The target was a DUF3783 domain-containing protein from Lachnospiraceae.

Target sequence: MEKKILYIHRKDVDKVNKVRGVAIIRKIRLLSAPEEEILSLPEDAELLKFIGFSPKEVGEFLTDLKKLGIRVDLKCMETEHNRDWSLLQLYKELEEEHQYMTARRQEQQNEENPS

Starting antibody Fv, numbered sequentially along each chain: VH: QVQLVQSGAEVKKPGSSVKVSCKASGGTFSNDIISWVRQAPGQGLEWMGWIIPIRGSTNYAQKFQGRVIITADESSNTAYMELNSLKSEDTAVYYCAKPKKHSASVESYPAILILDIWGQGTMVTVSS VL: DIVLTQTPLSLPVSLGDQASISCRSSQSFENEFFPNYVHWYLQKPGQSPKLLIYKNDFRESGVPDRFSGSGSGTDFTLKISRVEAEDLGVYFCSQGGEDGTLTFGAGTKLELK

Computed backbone of the complex, before any changes:
């Protein structure tokens, strides 16, 4: 299956160019989303979607980004379950999970190491 | 909160088939993955497969490939597991189970295999 | 293709003891972005399994803080700081494969001495 990414950063064009550069070097196809869908996201929205990747291949791509000092918090793999989600739905689910897990981790650490 | 309610206990003869049902109560199967897990008496848990009801997509454990058929009826919020060519070693409690919520993130893939909600179990006895 | 090895298979305790259960995965660590995740279930006699810990160390809603999970790579541990009577039963670890399959460990029976 052909490997593809959808990468969106509503504000940081330099970061977009760097992420796309890694994809081009690895012969990964770049997808775009309709402008209407992108505009429905928060003004500072960033997300990365992998299509046709194995977990190993995702890890290799993210390692390349890390070597360039690039971190993307909201990232997903396309599945049969999520392939029809709108971009906004996808973003909201990723953001909610990220916030929940961050808060849950902090809460458990506080319980284990009370001041 | 969704509950999973399974069909009642069954007694079967070797060589026959069984079909166990699993109905969502207090919610729907929409956007779910439903897994089937069995447990022989005094033994551990054994995953058999799953279905994505809205898509009809299935994934079966290698051991059961060719003998198990997992289906779903979205309109009735019911999943089914059919096991064919029954043998005495198929005597077990059969569970359906699902996650409360699917995760889309890379960090949680394949978190779809976290089984938060379990049915009550269906005892299937295969005896001559 | 994943094998989960739980030790011990039987763990006799007195109430109030600390208990520790190990789960070892045959799947080696692939990379930092896809860590090996293990989930823990408790099955009390006559009941369906219940999720306790997911993604190594997150407690499911309603699970007491005496339960904690830890581990990384291929070695994972469930700890109970002070065993209570309601904690008795069989503990299973589980792991999902990248092909969407699911594997369970053989189980650890936590029982009174």
């Amino acid at each position: 299956m052909e490997k593809k990414i959808l990468y969106i950063h509503r504000k940081d064009v330099d970061k977009v160019n760097k992420v796309r550069g890694v994809a081009i070097i690895r012969k990964i196809r770049l997808l775009s989303a309709p402008e209407e869908e992108i505009l429905s996201l928060p003004e500072d929205a960033e997300l990365l979607k992998f299509i046709g990747f194995s977990p190993k291949e995702v890890g290799e791509f993210l390692t390349d980004l890390k070597k360039l000092g690039i971190r993307v918090d909201l990232k997903c793999m396309e599945t049969e379950h999520n392939r029809d989600w709108s971009l906004l739905q996808l973003y909201k689910e990723l953001e909610e999970e990220h916030q929940y897990m961050t808060a849950r981790r902090q809460e458990q650490q506080n319980e284990e190491n009370p001041s | 909160q969704v509950q999973l309610v399974q069909s009642g206990a069954e007694v079967k003869k070797p060589g026959s088939s069984v079909k166990v049902s699993c109905k969502a109560s207090g919610g729907t199967f929409s956007n779910d993955i439903i897994s089937w897990v069995r447990q022989a008496p005094g033994q551990g848990l054994e995953w058999m497969g799953w279905i994505i009801p809205i898509r009809g997509s299935t994934n079966y454990a290698q051991k059961f490939q060719g003998r198990v058929i997992i289906t779903a009826d979205e309109s009735s919020n019911t999943a089914y597991m059919e096991l064919n060519s029954l043998k005495s070693e198929d005597t077990a409690v059969y569970y359906c189970a699902k996650p409360k919520k699917h995760s889309a993130s890379v960090e949680s893939y394949p978190a779809i295999l976290i089984l938060d909600i379990w049915g009550q179990g269906t005892m299937v006895t295969v005896s001559s | 293709d994943i094998v989960l090895t739980q030790t011990p298979l039987s763990l006799p305790v007195s109430l109030g003891d600390q208990a520790s259960i190990s789960c070892r995965s045959s799947q080696s660590f692939e990379n930092e972005f896809f860590p090996n995740y293990v989930h823990w279930y408790l099955q009390k006699p006559g009941q369906s399994p219940k999720l306790l810990i997911y993604k190594n160390d997150f407690r499911e809603s309603g699970v007491p803080d005496r339960f904690s999970g830890s581990g990384s790579g291929t070695d994972f541990t469930l700890k109970i700081s002070r065993v209570e009577a309601e904690d008795l039963g069989v503990y299973f670890c589980s792991q999902g494969g990248e092909d969407g399959t699911l594997t369970f460990g053989a189980g650890t029976k936590l029982e009174l001495k």

Every structure and binding outcome described here was predicted by computer rather than measured.

The first design combined heavy-chain S105G + light-chain F34A. The serine had hydrogen-bonded to target E97, while the phenylalanine had rested against target P55, V58 and M77. With these mutations, the antibody was predicted to bind far less tightly, and the starting design remained the parent sequence, the best so far. No reliable pose emerged, but losing a polar anchor and an aromatic ring together may have left too little to hold the loops in place.

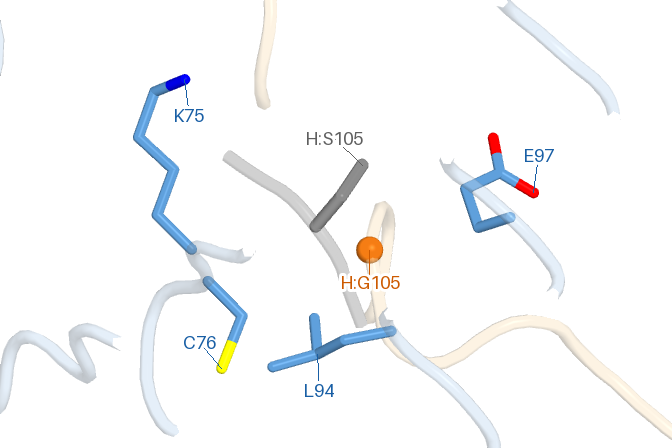
Heavy-chain S105G near target K75, C76, L94 and E97, with the old side chain in gray, the new one in orange and target residues in blue. The close-ups each come from a single predicted structure, whose polar contacts are dashed; some don't hold up in repeat predictions, and the text doesn't count them.

Next came heavy-chain I52L + S103Y. The isoleucine, in CDR-H2, had only grazed target E80, and the serine, in CDR-H3, had hydrogen-bonded to target E97. This design outperformed the parent sequence in predicted binding, and both mutations were carried forward. The leucine settled against target H81 and the tyrosine against target E97, which also gained backbone hydrogen bonds from heavy-chain A104 and S105. Heavy-chain K101 traded its salt bridge to target E93 for contact with target Y100. Better packing probably helped, though neither mutation could be credited alone.

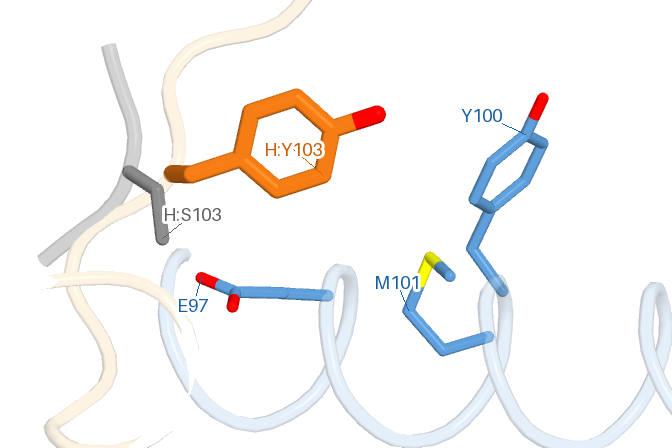
Heavy-chain S103Y with target E97, Y100 and M101.

Heavy-chain R55S + E107D changed two charged residues. The arginine had formed a salt bridge with target D84, close to the like-charged target R83, and the glutamate had paired with target K75. The mutant was expected to bind less avidly than the parent sequence and was dropped. The serine hydrogen-bonded to target E80 and the aspartate kept its salt bridge, but CDR-H3 lost packing against target F50 and T79. Either the missing arginine or a tug from the shorter acid could have been responsible.

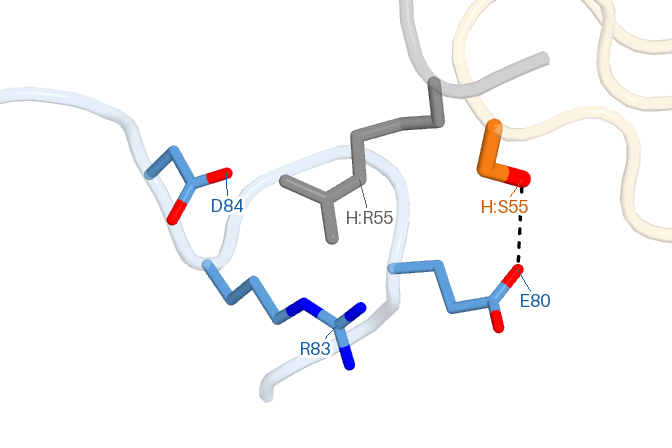
Heavy-chain R55S beside target E80, R83 and D84.

Heavy-chain Y109F removed the hydroxyl from a CDR-H3 ring that lay against target M77 and T79. Predicted binding held about steady, and the parent sequence kept its tyrosine. Phenylalanine made the same contacts, suggesting that the ring did the work here and the hydroxyl added little.

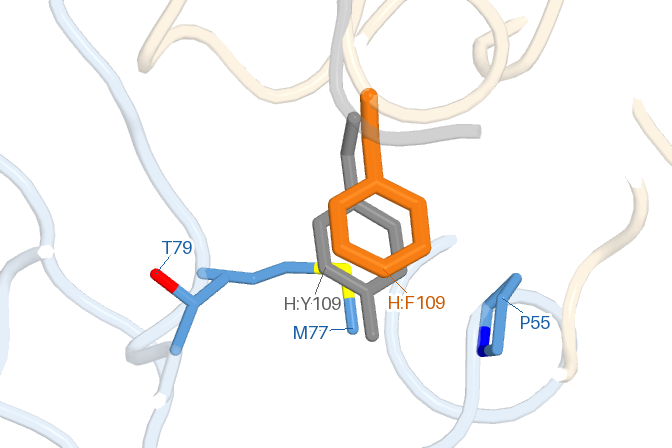
Heavy-chain Y109F with target P55, M77 and T79.

Heavy-chain S105I replaced the serine that held target E97 through both backbone and side-chain hydrogen bonds. The mutation seemed to hurt modelled binding and was set aside. Isoleucine found target W85 and E93, but those hydrogen bonds disappeared, and heavy-chain H102 and Y103 lost their hold on target H81 and E97, respectively. A branched, nonpolar side chain apparently shifted the loop at a greater cost than its new packing repaid.

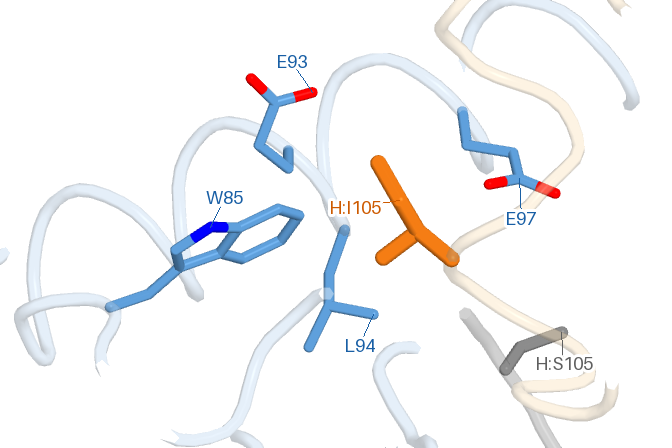
Heavy-chain S105I near target W85, E93, L94 and E97, with the old binder laid onto the new pose.

Heavy-chain S105Y + light-chain F34S revisited the serine on target E97 and the ring covering target P55, V58 and M77. With both installed, the antibody was predicted to be a far inferior binder, so neither was kept. The tyrosine preserved the backbone hydrogen bond and reached target H98, but the new serine touched only target P55, and heavy-chain V106 lost target F50. Uncovering the hydrophobic patch was a plausible cause, although the bulky tyrosine may have contributed.

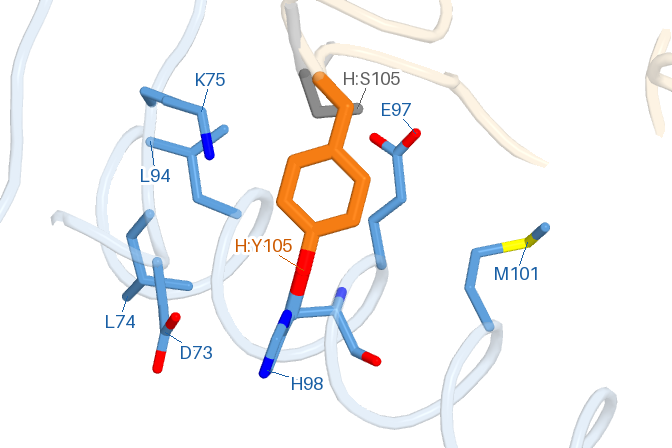
Heavy-chain S105Y among target K75, L94, E97, H98 and M101.

In heavy-chain E107Y + light-chain K55T, the outgoing glutamate had formed the salt bridge to target K75, and the lysine had leaned on target M101. With this pair, the modelled antibody appeared to bind less tightly, leaving the parent sequence unchanged. Each replacement merely brushed the old partner. Tyrosine lacks the negative charge and threonine lacks lysine's reach, so either could have mattered.

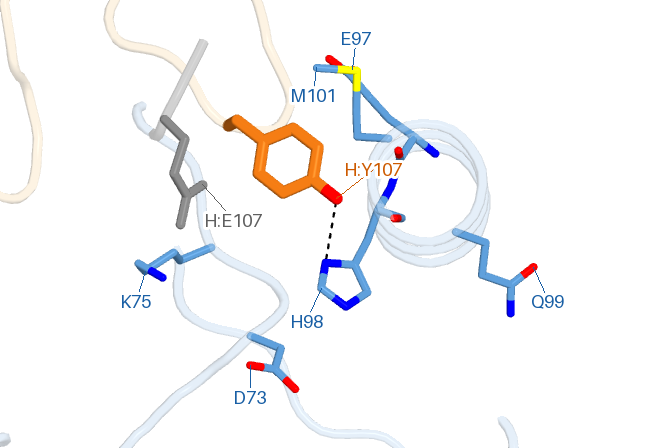
Heavy-chain E107Y near target D73, K75, E97 and M101.

Light-chain F33L swapped a CDR-L1 ring that sat against target L62 for an aliphatic side chain. This design underperformed the parent sequence in predicted binding and was discarded. Leucine still touched the same residue, so the contacts did not explain the loss, though a broad, flat ring may simply have fitted better.

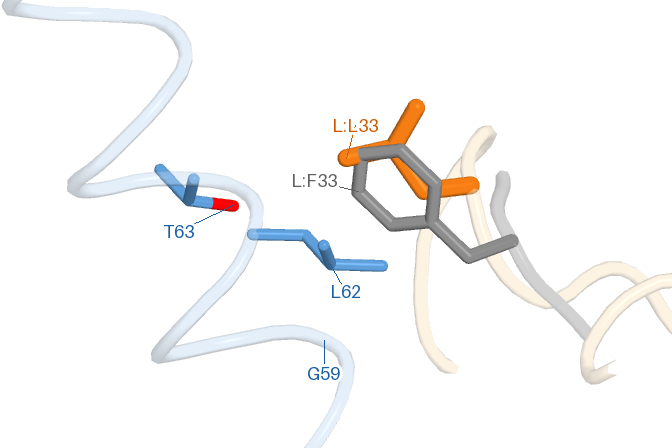
Light-chain F33L with target G59, L62 and T63.

Heavy-chain R55E reversed the charge of the CDR-H2 residue that paired with target D84 and lay near target R83. The mutant was expected to bind less avidly than the parent sequence, which kept its arginine. Glutamate only skimmed target E80 and R83 and formed no salt bridge. With acidic target E80 and D84 nearby, this site seemed to prefer a positive partner despite having an arginine of its own.

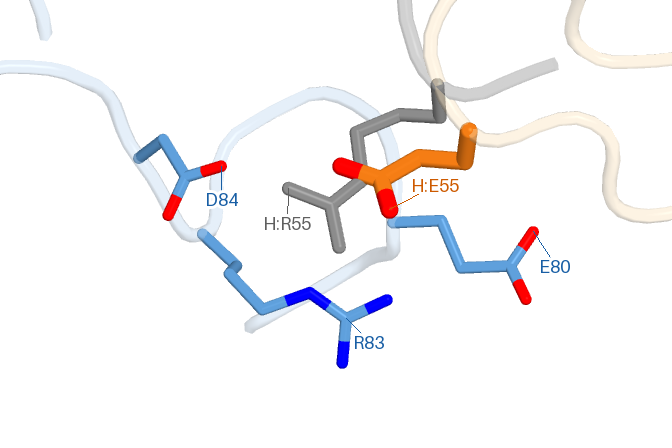
Heavy-chain R55E beside target E80, R83 and D84.

Light-chain F33V + R59Q altered the ring on target L62 and an arginine in CDR-L2. That arginine had made backbone hydrogen bonds to target R104 and Q108, packed against the latter and paired with target E111. Predicted binding deteriorated, and the pair was dropped. Valine still met target L62, but glutamine retained only the backbone bond to target R104. The lost salt bridge and the smaller hydrophobic side chain were both plausible causes.

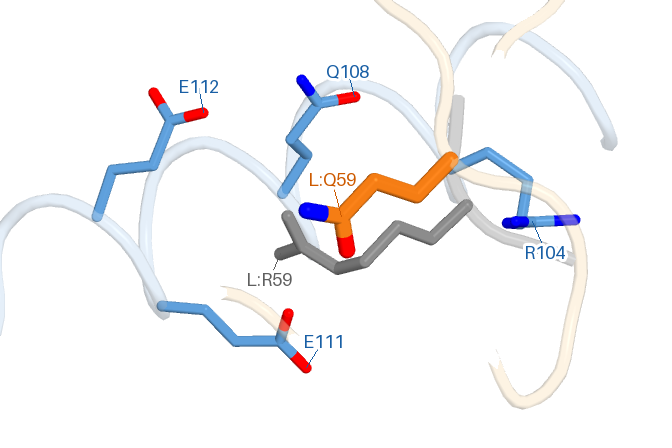
Light-chain R59Q with target R104, Q108, E111 and E112.

Heavy-chain H102Y enlarged a CDR-H3 residue that hydrogen-bonded to target H81 and nestled against target H81 and W85. The mutation seemed to help modelled binding and joined the parent sequence. Tyrosine kept that packing and hydrogen-bonded to target T79 instead, while heavy-chain I33 and L52 gained contact with target H81 and E80, respectively. The longer aromatic side chain probably seated this target loop more snugly against the heavy chain.

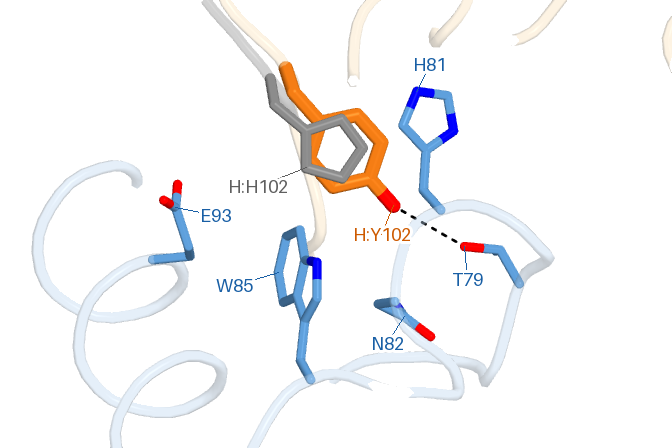
Heavy-chain H102Y among target T79, H81, N82 and W85.

Heavy-chain S105G + V106G changed neighbors in CDR-H3. The serine had bonded to target E97, while the valine had packed against target F50, V58, K75 and C76 and paired backbone to backbone with target K75. With both glycines installed, the antibody was predicted to be a far poorer binder and was not kept. Its placement on the target was too uncertain to read contacts from. The glycines likely removed anchoring side chains and made the loop floppier at once.

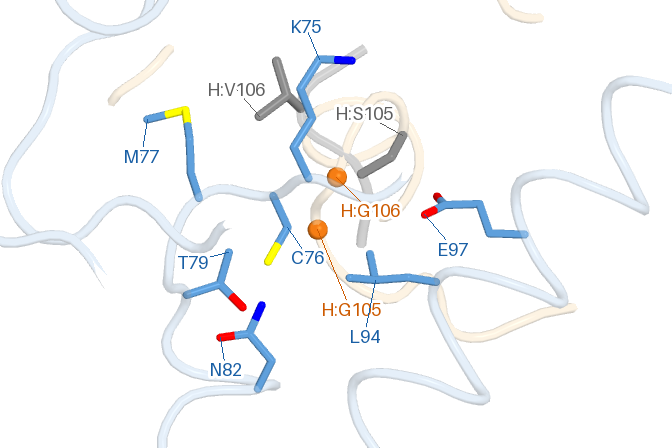
Heavy-chain S105G + V106G near target K75, C76, M77 and E97.

Heavy-chain A104P + Y109F stayed in the same loop. The alanine had made a backbone hydrogen bond to target E97, and the tyrosine had covered target P55, M77 and T79. With these mutations, the antibody was predicted to bind far more tightly, and it became the parent sequence. Proline gave up the hydrogen bond but tucked against target W85, E93 and L94, while phenylalanine kept the ring's contacts. Because heavy-chain Y109F had been neutral in an earlier background, proline was the likelier source of the gain, perhaps by filling space and stiffening the loop.

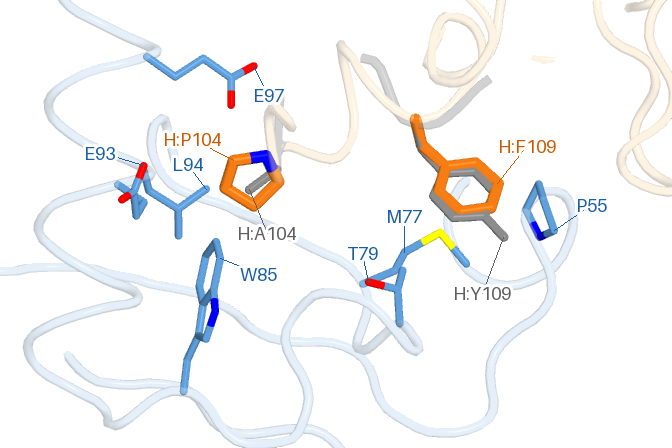
Heavy-chain A104P + Y109F with target P55, M77, T79, W85, E93 and L94.

Heavy-chain N31L + light-chain F33L changed the first CDR of each chain. The asparagine had rested on target H81 and hydrogen-bonded to its backbone, and the phenylalanine had lain across target G59 and L62. This design fell far short of the parent sequence in predicted binding and was discarded. The heavy-chain leucine scarcely reached target H81 and W85, and the light-chain leucine kept only target L62. The light-chain mutation had already been unfavorable alone, and losing the hydrogen bond may have compounded it.

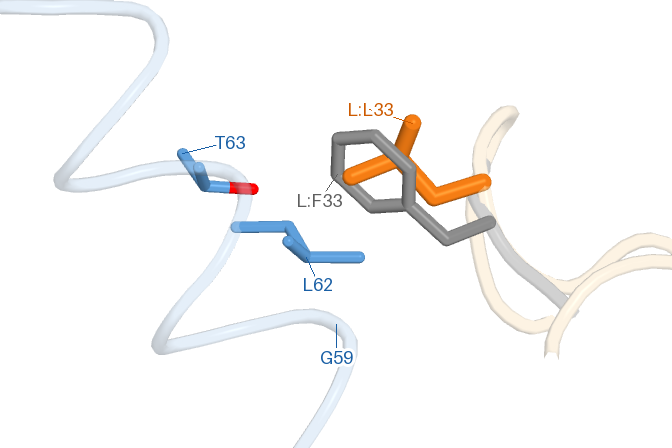
Light-chain F33L beside target G59, L62 and T63.

Heavy-chain K101E + Y103V replaced a lysine that by now paired with target E93 again, and a tyrosine spread over target E97, Y100 and M101. The mutant was expected to bind far less avidly, so the parent sequence stood. No trustworthy pose was available, but an acid facing target E93 would plausibly be repelled, and valine could cover less of the helix than tyrosine.

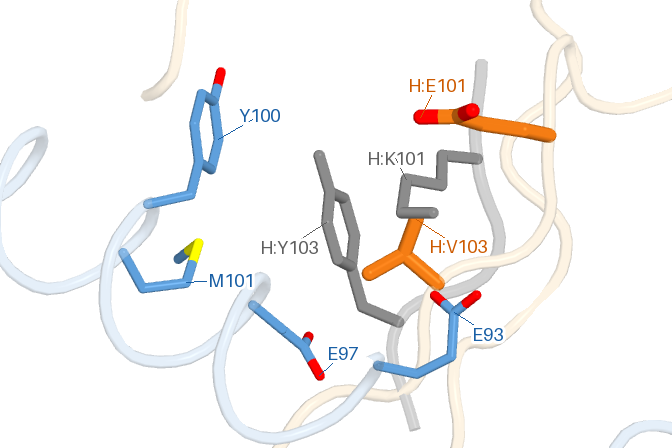
Heavy-chain K101E + Y103V near target E93, E97, Y100 and M101.

Heavy-chain R55L + light-chain R59K exchanged an arginine on each chain. The first had packed against target E80 and R83, bonded to the former's backbone and paired with target D84. The second had engaged target R104 and Q108 and formed salt bridges with target E111 and E112. Predicted binding deteriorated sharply, and neither mutation was kept. Leucine retained only packing against target E80, lysine kept only the backbone bond to target R104, and heavy-chain N31 let go of target H81. Lost salt bridges on both chains probably mattered, and lysine's charge alone did not preserve them.

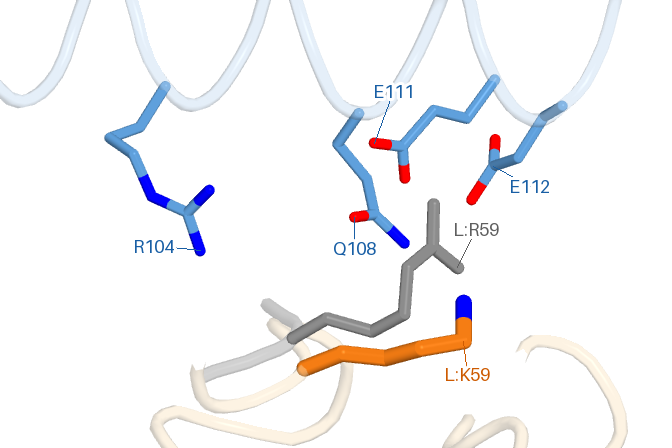
Light-chain R59K with target R104, Q108, E111 and E112.

Heavy-chain R55N put a short, neutral amide in place of the arginine spanning target E80, R83 and D84. The mutation seemed to hurt modelled binding badly and was set aside. Asparagine hydrogen-bonded to target E80 but lost the packing and the salt bridge. Like the serine, glutamate and leucine variants, it suggested that this position needed both length and positive charge.

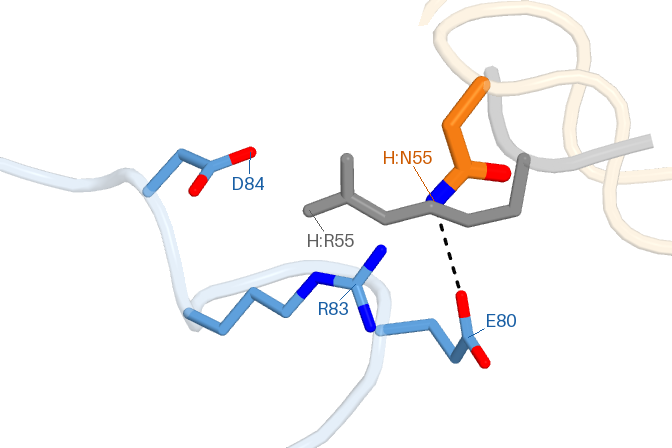
Heavy-chain R55N beside target E80, R83 and D84.

The best design overall carried heavy-chain I52L + H102Y + S103Y + A104P + Y109F and an unchanged light chain. It was predicted to bind far better than the starting antibody, with a confidently modelled interface.

Final sequence: VH: QVQLVQSGAEVKKPGSSVKVSCKASGGTFSNDIISWVRQAPGQGLEWMGWILPIRGSTNYAQKFQGRVIITADESSNTAYMELNSLKSEDTAVYYCAKPKKYYPSVESFPAILILDIWGQGTMVTVSS VL: DIVLTQTPLSLPVSLGDQASISCRSSQSFENEFFPNYVHWYLQKPGQSPKLLIYKNDFRESGVPDRFSGSGSGTDFTLKISRVEAEDLGVYFCSQGGEDGTLTFGAGTKLELK

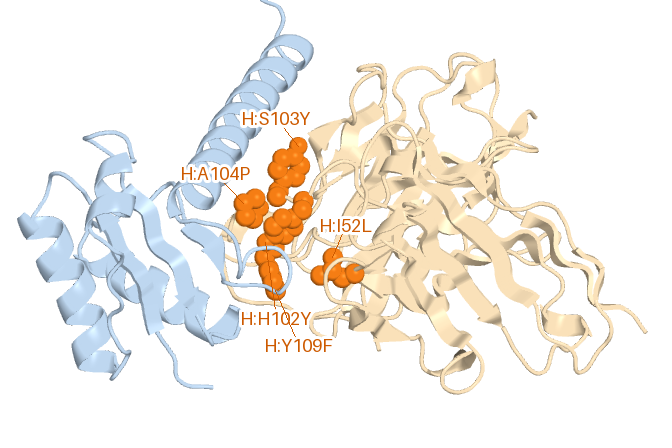
The whole final complex, with the target in pale blue, the binder in pale orange and side chains that differ from the start as orange spheres.

Taken together, the predictions favored a closely packed CDR-H3. That meant heavy-chain Y102 against target H81 and W85, heavy-chain Y103 along target E97, Y100 and M101, and heavy-chain P104 beside target W85 and L94. Small, polar heavy-chain S105 suited target E97, hydrophobic heavy-chain V106 suited the patch around target F50 and V58, and either tyrosine or phenylalanine served at heavy-chain position 109.

Around that core, the favored designs kept aromatic light-chain F33 and F34 on target L62, V58 and M77, with polar heavy-chain N31 and nonpolar heavy-chain L52 at target H81. They also matched charges: heavy-chain R55, K101 and E107 with target D84, E93 and K75, respectively, and light-chain R59 with target E111 and E112. The predictions argued against replacing either arginine, reversing those charges, shrinking the light-chain rings, adding bulk at heavy-chain position 105, or stripping the middle of CDR-H3 down to glycine.